Mutating a minibinder against a plant protein kinase

The target is a protein-serine/threonine kinase from Mesangiospermae, possibly a single domain of it.

Target sequence: MMEFGARPTERNLLLSAQFLHKELPIRIARRALDLDSLPFGLSHKPAVLKVRDWYLDSFRDIRYFPEVSNQDDELAFTQMIKMIRVRHTNVVPTMALGVQQLKKDLGGTKAFPSGINEIHQFLDRFYMSRIGIRMLIVS

Starting binder: MSDKELLEEVVDGSKDFDKTTEKFIRALERSLARARAADDGSRASRENIRYLERRIAAAKAALAEYKRERQ

Modelled complex:
């Protein structure tokens, strides 16, 4: 039964927070695993490890956030999601730095041309998958 | 348990995602239909309708992306 006195906007926000509380840890975990599986040693570059730690922190924040059952819970959950958005502000440029670190360690693009294309294709898929997460948390 | 093993366990346990997202979309679509029927032209009514439209679009996009990853 819908709670007596709950307004439609409050109910819609609560429904969305409950969905995200359940869903976002799964999608964030998938992205973190993708970062562990980058080829040519990219996963171990300092910049990539930093991005991976952001994803792990965000995964834990959401996974261990308690059940969202009322408006006060929804407000606290939304503030946490806003903090997570800020944490991830620099994912794209930090991943680009990671590729630069790899290029330097491997002797530049001319020594590794086919691998660089493979890495950029992986990053494009990673960034496209990230768009889905960002679309879910815009409200 | 290592961080990687925990992440793998969570991802492997997510096989119900598409059903959960479809139920969420259906719930929002019912709310949208009610909001449109009750629309009195106020800013509050229009804001609620626009919120629901954006949320439904985002959930549908996320579902489509999830299905591509599973293929």
């Amino acid at each position: 039964m819908m709670e007596f006195g709950a307004r439609p906007t409050e109910r819609n926000l609560l429904l969305s927070a409950q969905f995200l509380h359940k869903e976002l840890p799964i999608r964030i975990a998938r992205r973190a695993l993708d970062l562990d599986s980058l080829p040519f040693g990219l996963s171990h570059k300092p910049a990539v490890l930093k991005v991976r730690d952001w994803y792990l922190d965000s995964f834990r924040d959401i996974r261990y956030f308690p059940e969202v059952s009322n408006q006060d819970d929804e407000l606290a959950f939304t503030q946490m999601i806003k903090m997570i958005r800020v944490r991830h502000t620099n994912v794209v440029p930090t991943m680009a730095l990671g590729v630069q670190q790899l290029k330097k360690d491997l002797g530049g693009t001319k020594a590794f041309p086919s691998g660089i294309n493979e890495i950029h294709q992986f990053l494009d898929r990673f960034y496209m998958s990230r768009i889905g997460i960002r679309m879910l948390i815009v409200s | 348990m290592s961080d990687k093993e925990l992440l793998e366990e969570v991802v492997d346990g997510s096989k119900d995602f598409d059903k959960t997202t479809e139920k969420f979309i259906r719930a929002l679509e019912r709310s949208l239909a009610r909001a449109r029927a009750a629309d009195d032209g106020s800013r509050a009514s229009r804001e609620n309708i626009r919120y629901l439209e954006r949320r439904i679009a985002a959930a549908k996009a996320a579902l489509a992306e999830y299905k591509r990853e599973r293929q």

Every structure here, and every gain, loss or lack of change, is computed rather than measured.

1. The binder's Phe24 rests against target Leu15, Ser16 and Phe19. Would mutating phenylalanine 24 to valine make binding worse or better? Prediction: Far worse. The variant cannot be reliably placed on the target, probably because valine is too short to cover the surface the ring spans. The starting design remains the baseline.

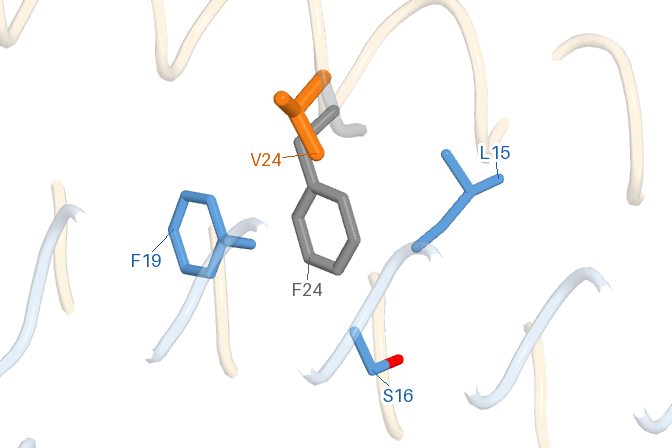
Phenylalanine 24 to valine, with the old side chain gray, the new one orange, and target Leu15, Ser16 and Phe19 blue. In every panel, a dashed line is a polar contact in that particular model; the text goes by what most predictions agree on, which may be fewer bonds.

2. Binder Val11 touches target Ala29, Arg30 and Leu33, while binder Phe17 meets target Glu23. How do valine 11 to leucine and phenylalanine 17 to tyrosine affect the bound state? Prediction: It is destabilised. No trustworthy complex emerges. Either larger side chain might crowd the interface, and neither is kept.

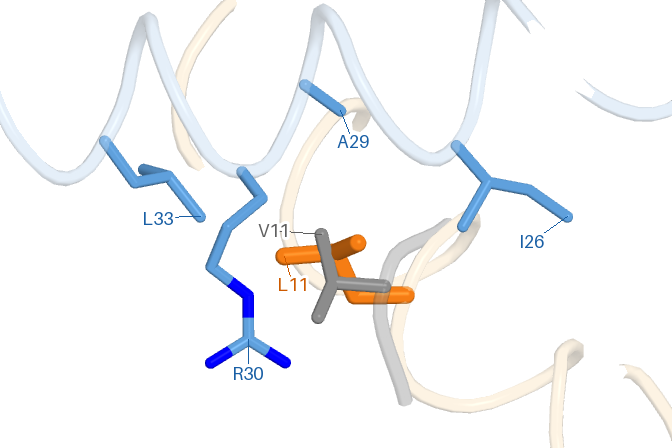
Valine 11 to leucine, beside target Ile26, Ala29, Arg30 and Leu33.

3. Binder Lys4 only grazes target Leu33 and Asp36. Is lysine 4 to asparagine worth synthesising for tighter binding? Prediction: Probably not; binding looks about the same. Asn4 hydrogen-bonds to target Asp36 and Arg52, but the backbone of binder Ala62 loses its bond to target Arg27. These changes may offset each other. The baseline stands.

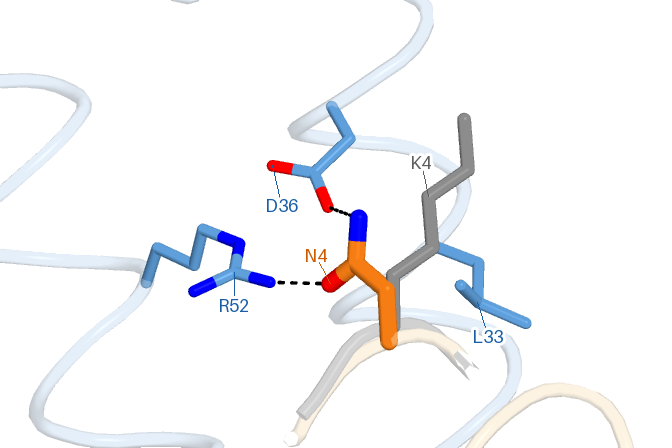
Lysine 4 to asparagine, near target Leu33, Asp36 and Arg52.

4. Binder Val10 contacts target Ile26 and Phe59, Thr21 meets target Phe19, and Leu52 meets target Asn12. Binder Glu65 forms a salt bridge with target Arg27 and a hydrogen bond with target Ser129. Do valine 10 to leucine, threonine 21 to valine, leucine 52 to tyrosine and glutamate 65 to serine improve binding, or are they a liability? Prediction: They are a large liability. The binder's placement becomes uncertain. Added bulk and the missing charge are both plausible causes, and all four mutations are dropped.

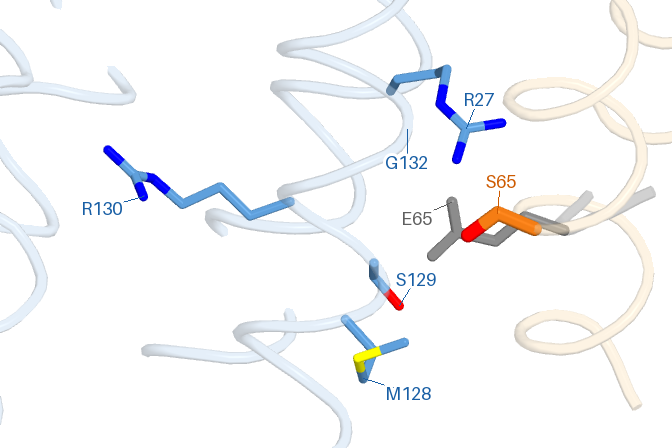
Glutamate 65 to serine, overlaid on the baseline's pose near target Arg27 and Ser129.

5. On the binder's second helix, Ala58 touches target Met135 and Ala59 brushes target Leu136. With alanine 58 to arginine and alanine 59 to methionine, does the binder retain less affinity than the baseline? Prediction: Yes, far less. There is no dependable bound structure, perhaps because long side chains lack room here. Both alanines stay.

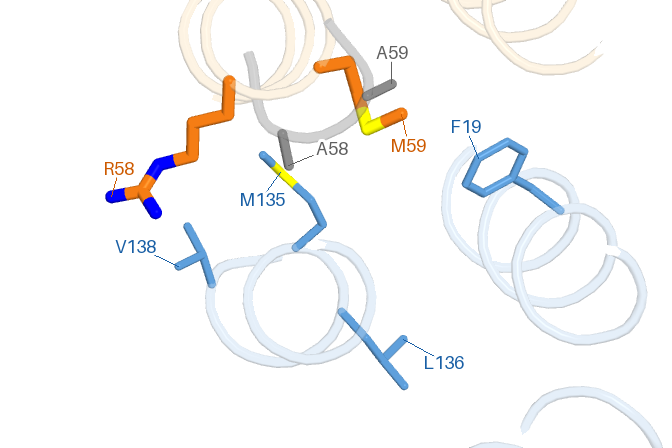
Alanine 58 to arginine and alanine 59 to methionine, near target Met135 and Leu136.

6. Binder Phe24 covers target Leu15, Ser16 and Phe19, and binder Ser31 hydrogen-bonds to target Asn12. Do phenylalanine 24 to tyrosine and serine 31 to asparagine gain or lose affinity? Prediction: They gain affinity. Tyr24 preserves the ring's packing and hydrogen-bonds to target Ser16, which loses its bond to binder Arg55. Asn31 still bonds to target Asn12. The added hydroxyl may help, though the credit cannot be divided. This variant becomes the baseline.

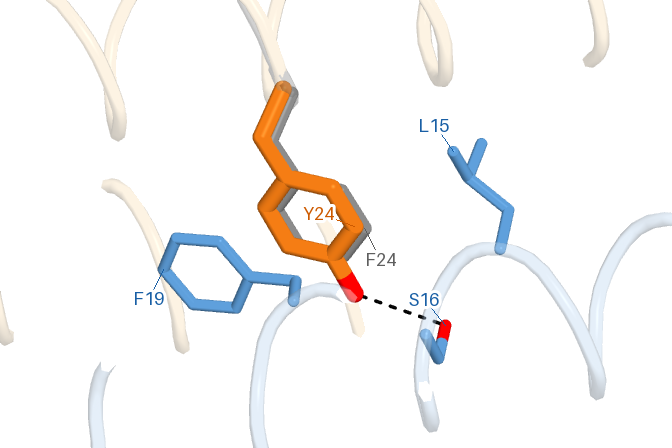
Phenylalanine 24 to tyrosine, against target Leu15, Ser16 and Phe19.

7. Binder Arg55 hydrogen-bonds to the target backbone at Leu136 and Val138. Would arginine 55 to isoleucine make binding worse or better? Prediction: Worse. Ile55 leans on target Met135 and binder Glu65 gains a salt bridge to target Arg31, but binder Asp3 and Ala62 lose packing. A branched, nonpolar side chain may be a poor neighbour for the target's polar backbone. The baseline is unchanged.

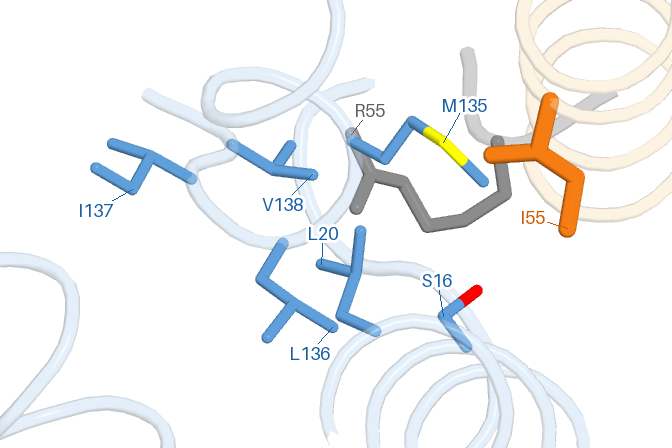
Arginine 55 to isoleucine, near target Met135, Leu136 and Val138.

8. This step starts from the same binder Arg55 and its bonds to the target backbone. What does arginine 55 to histidine do to the bound state? Prediction: It stabilises it. His55 sits against target Val138 without those bonds, so they appear dispensable. A compact, polar ring may fit better, but the contacts do not fully explain the gain, especially as binder Glu69 approaches the like-charged target Asp34. His55 is carried forward.

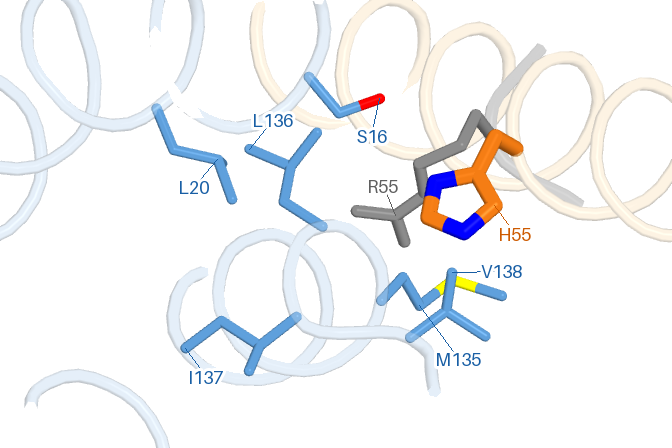
Arginine 55 to histidine, near target Met135, Leu136 and Val138.

9. Binder Phe17 touches target Glu23 and Arg27; binder Tyr51 touches target Asn12 and Leu13 and hydrogen-bonds to Ser16. Binder Ala38 and Glu47 make no lasting contact. Is a variant with phenylalanine 17 to methionine, alanine 38 to serine, glutamate 47 to alanine and tyrosine 51 to phenylalanine worth synthesising for tighter binding? Prediction: Yes, likely. Met17 reaches target Phe19, Lys22, Glu23 and Ile26, Phe51 keeps its neighbours without the hydrogen bond, and Ser38 and Ala47 stay uninvolved. Among other shifts, binder Glu65 pairs with target Arg31 and binder Tyr66 bonds to target Glu23, while binder Thr20 loses packing. Methionine's flexibility may contribute, but its effect is not isolated. All four join the baseline.

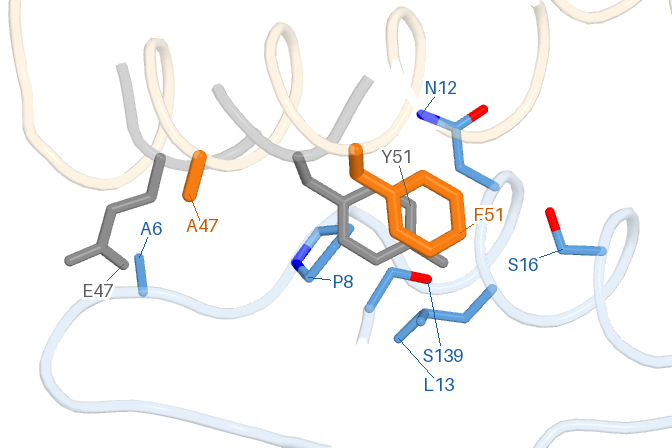
Tyrosine 51 to phenylalanine and glutamate 47 to alanine, with target Pro8, Asn12, Leu13 and Ser16.

10. Binder Leu6 lies against target Phe59, and binder Tyr24 spans target Leu15, Ser16 and Phe19. Are leucine 6 to tyrosine and tyrosine 24 to asparagine an improvement or a liability for binding? Prediction: A severe liability. No convincing complex forms. Losing the ring at 24 is a likely cause, echoing step 1, although Tyr6 may also interfere. Both are discarded.

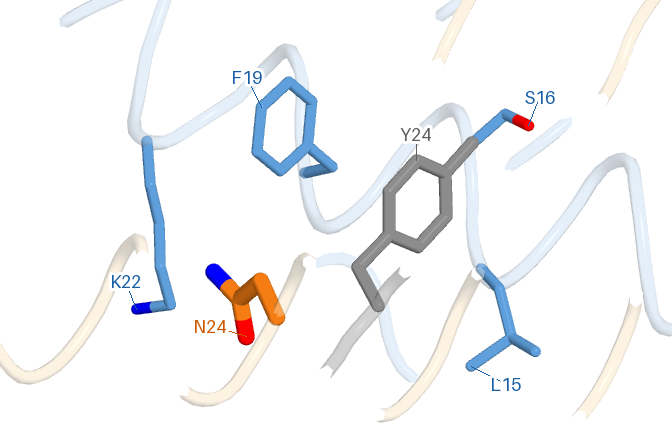
Tyrosine 24 to asparagine, beside target Leu15, Ser16, Phe19 and Lys22.

11. Binder Glu8, Ser14 and Thr21 touch target Leu33, Ile26 and Phe19 respectively, and Tyr24 occupies its usual patch. Do glutamate 8 to glutamine, serine 14 to glycine, threonine 21 to alanine and tyrosine 24 to arginine leave less affinity than the baseline has? Prediction: Yes, much less. The bound arrangement is unresolved. Arginine may suit this largely hydrophobic patch poorly, and glycine may loosen the helix. None is kept.

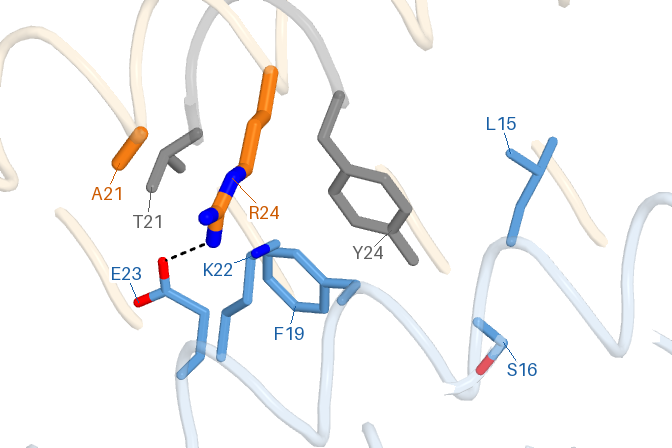
Tyrosine 24 to arginine and threonine 21 to alanine, near target Leu15, Ser16 and Phe19.

12. Binder Ser14 abuts target Ile26, and binder Leu52 abuts target Asn12. Is affinity gained or lost with serine 14 to histidine and leucine 52 to aspartate? Prediction: A great deal is lost. His14 still touches target Ile26 and Asp52 hydrogen-bonds to target Asn12, but binder Tyr66 and Glu69 lose packing against target Ile26 and Arg30 respectively. Histidine may displace its neighbours, or burying aspartate may cost more than its bond returns. The baseline holds.

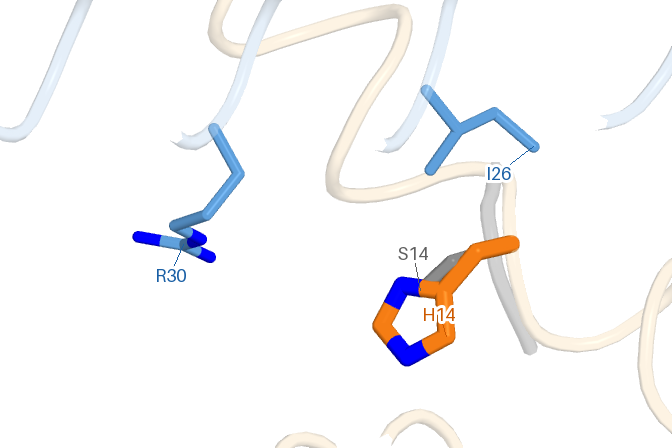
Serine 14 to histidine, beside target Ile26 and Arg30.

13. Binder Tyr24 covers target Leu15 and Phe19 and bonds to Ser16, while binder Ala62 skims target Glu23 and Arg27. Would tyrosine 24 to isoleucine with alanine 62 to lysine bind worse or better? Prediction: Far worse. The binder finds no reliable position. Hydrophobicity alone may not replace a ring at 24, though the lysine could share the blame. Neither carries forward.

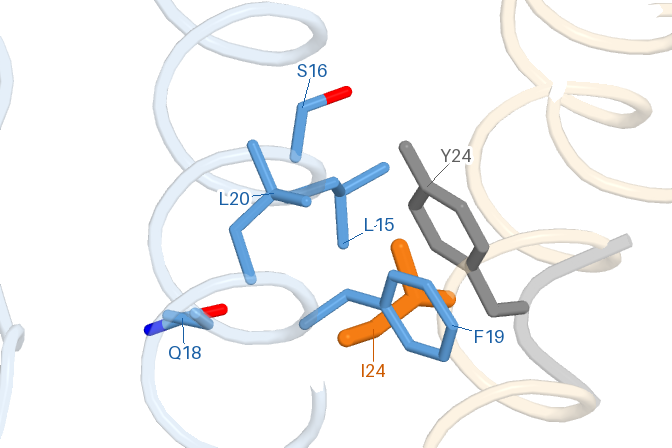
Tyrosine 24 to isoleucine, overlaid on the baseline's pose near target Leu15, Ser16 and Phe19.

14. Binder Glu8 touches target Leu33, Met17 spans target Phe19, Lys22, Glu23 and Ile26, and His55 now meets target Leu136; binder Ala44 has no regular partner. How do glutamate 8 to leucine, methionine 17 to phenylalanine, alanine 44 to leucine and histidine 55 to lysine affect the bound state? Prediction: It is destabilised. Leu8 keeps its contact, Leu44 makes none, Phe17 returns to target Glu23 and Arg27, and Lys55 bonds to target Ser16 and Ser139. Some packing appears elsewhere, but binder Glu65 and Tyr66 lose the links gained in step 9, which may explain the decline. The set is dropped.

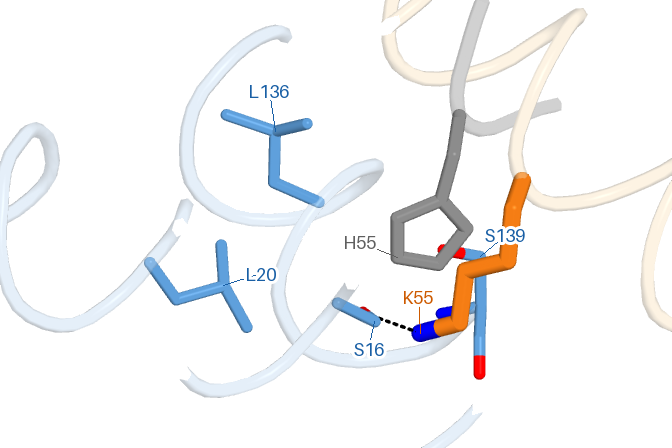
Histidine 55 to lysine, among target Ser16, Leu20, Leu136 and Ser139.

15. Binder Asp3 forms a salt bridge with target Arg60, and binder Glu8 rests on target Leu33. Are aspartate 3 to isoleucine and glutamate 8 to glutamine worth making for tighter binding? Prediction: Yes, probably. Ile3 only brushes target Arg52, Leu56 and Arg60, while Gln8 stays on target Leu33. With a salt bridge gone, the contacts do not explain the gain. Both enter the baseline.

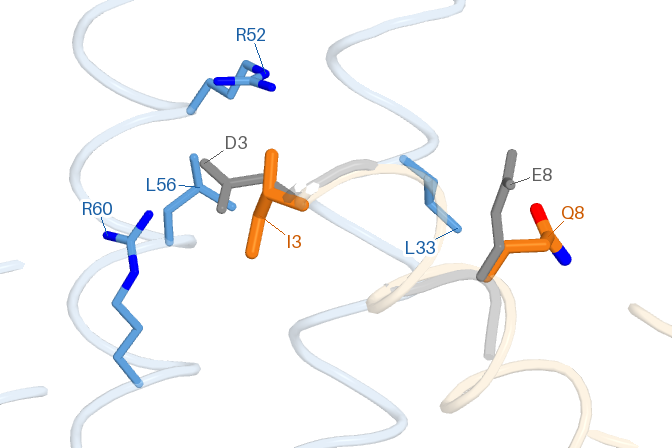
Aspartate 3 to isoleucine and glutamate 8 to glutamine, near target Leu33, Arg52, Leu56 and Arg60.

16. Neither Ala44 nor Ala61 of the binder consistently touches the target. Do alanine 44 to serine and alanine 61 to leucine improve binding, or are they a liability? Prediction: Neither; they are roughly neutral. Ser44 remains uninvolved and Leu61 just reaches target Met135, probably too lightly to matter. The baseline stays.

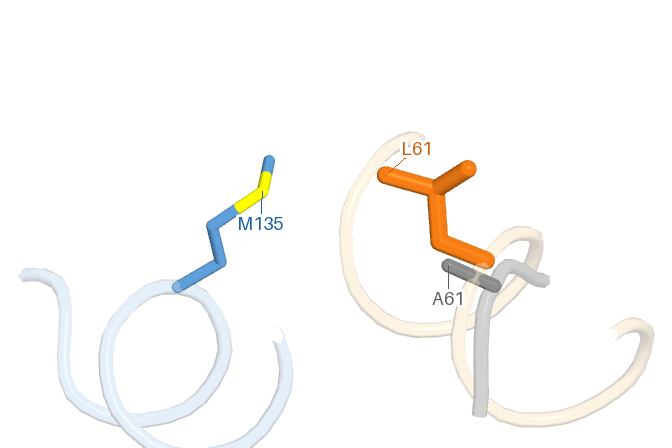
Alanine 61 to leucine, beside target Met135.

The best design comes from step 15 and includes the mutations of steps 6, 8 and 9. It is predicted to bind far better than the start.

Final binder: MSIKELLQEVVDGSKDMDKTTEKYIRALERNLARARASDDGSRASRANIRFLERHIAAAKAALAEYKRERQ

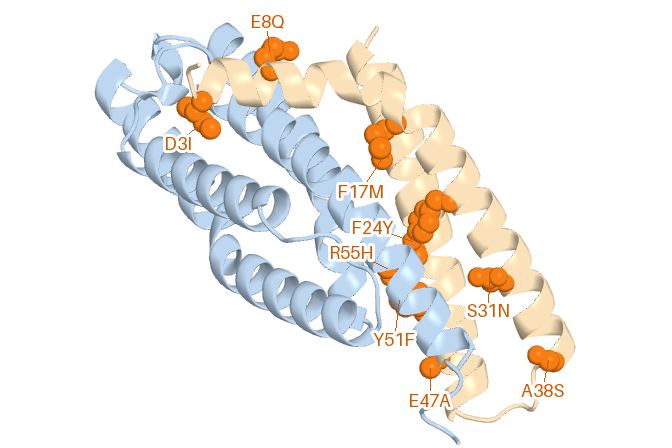
The final complex, with the target pale blue, the binder pale orange and side chains that differ from the start as orange spheres.

The predictions favour a largely hydrophobic face on the binder's first helix, with Leu6, Leu7, Val10 and Val11 covering target Ile26, Ala29, Leu33, Leu56 and Phe59. Their clearest preference is an aromatic ring at binder position 24, over target Leu15, Ser16 and Phe19. Tyrosine there, flexible Met17, Ile3 and Gln8 are each favoured only as part of a combination.

On the second helix, histidine is favoured over arginine or isoleucine at 55. Binder Asn48, Phe51 and Leu52 join Asn31 around target Asn12. Acidic binder Glu65 and Glu69 complement target Arg27, Arg30 and Arg31, while binder Tyr66 bonds to target Glu23.

Above all, the predictions argue against removing the ring at binder position 24. Less certainly, since these mutations come in groups, they disfavour extra bulk at 10, 11, 14, 58, 59 and 62, and aspartate or tyrosine at 52. A new hydrogen bond alone is no assurance of better predicted binding.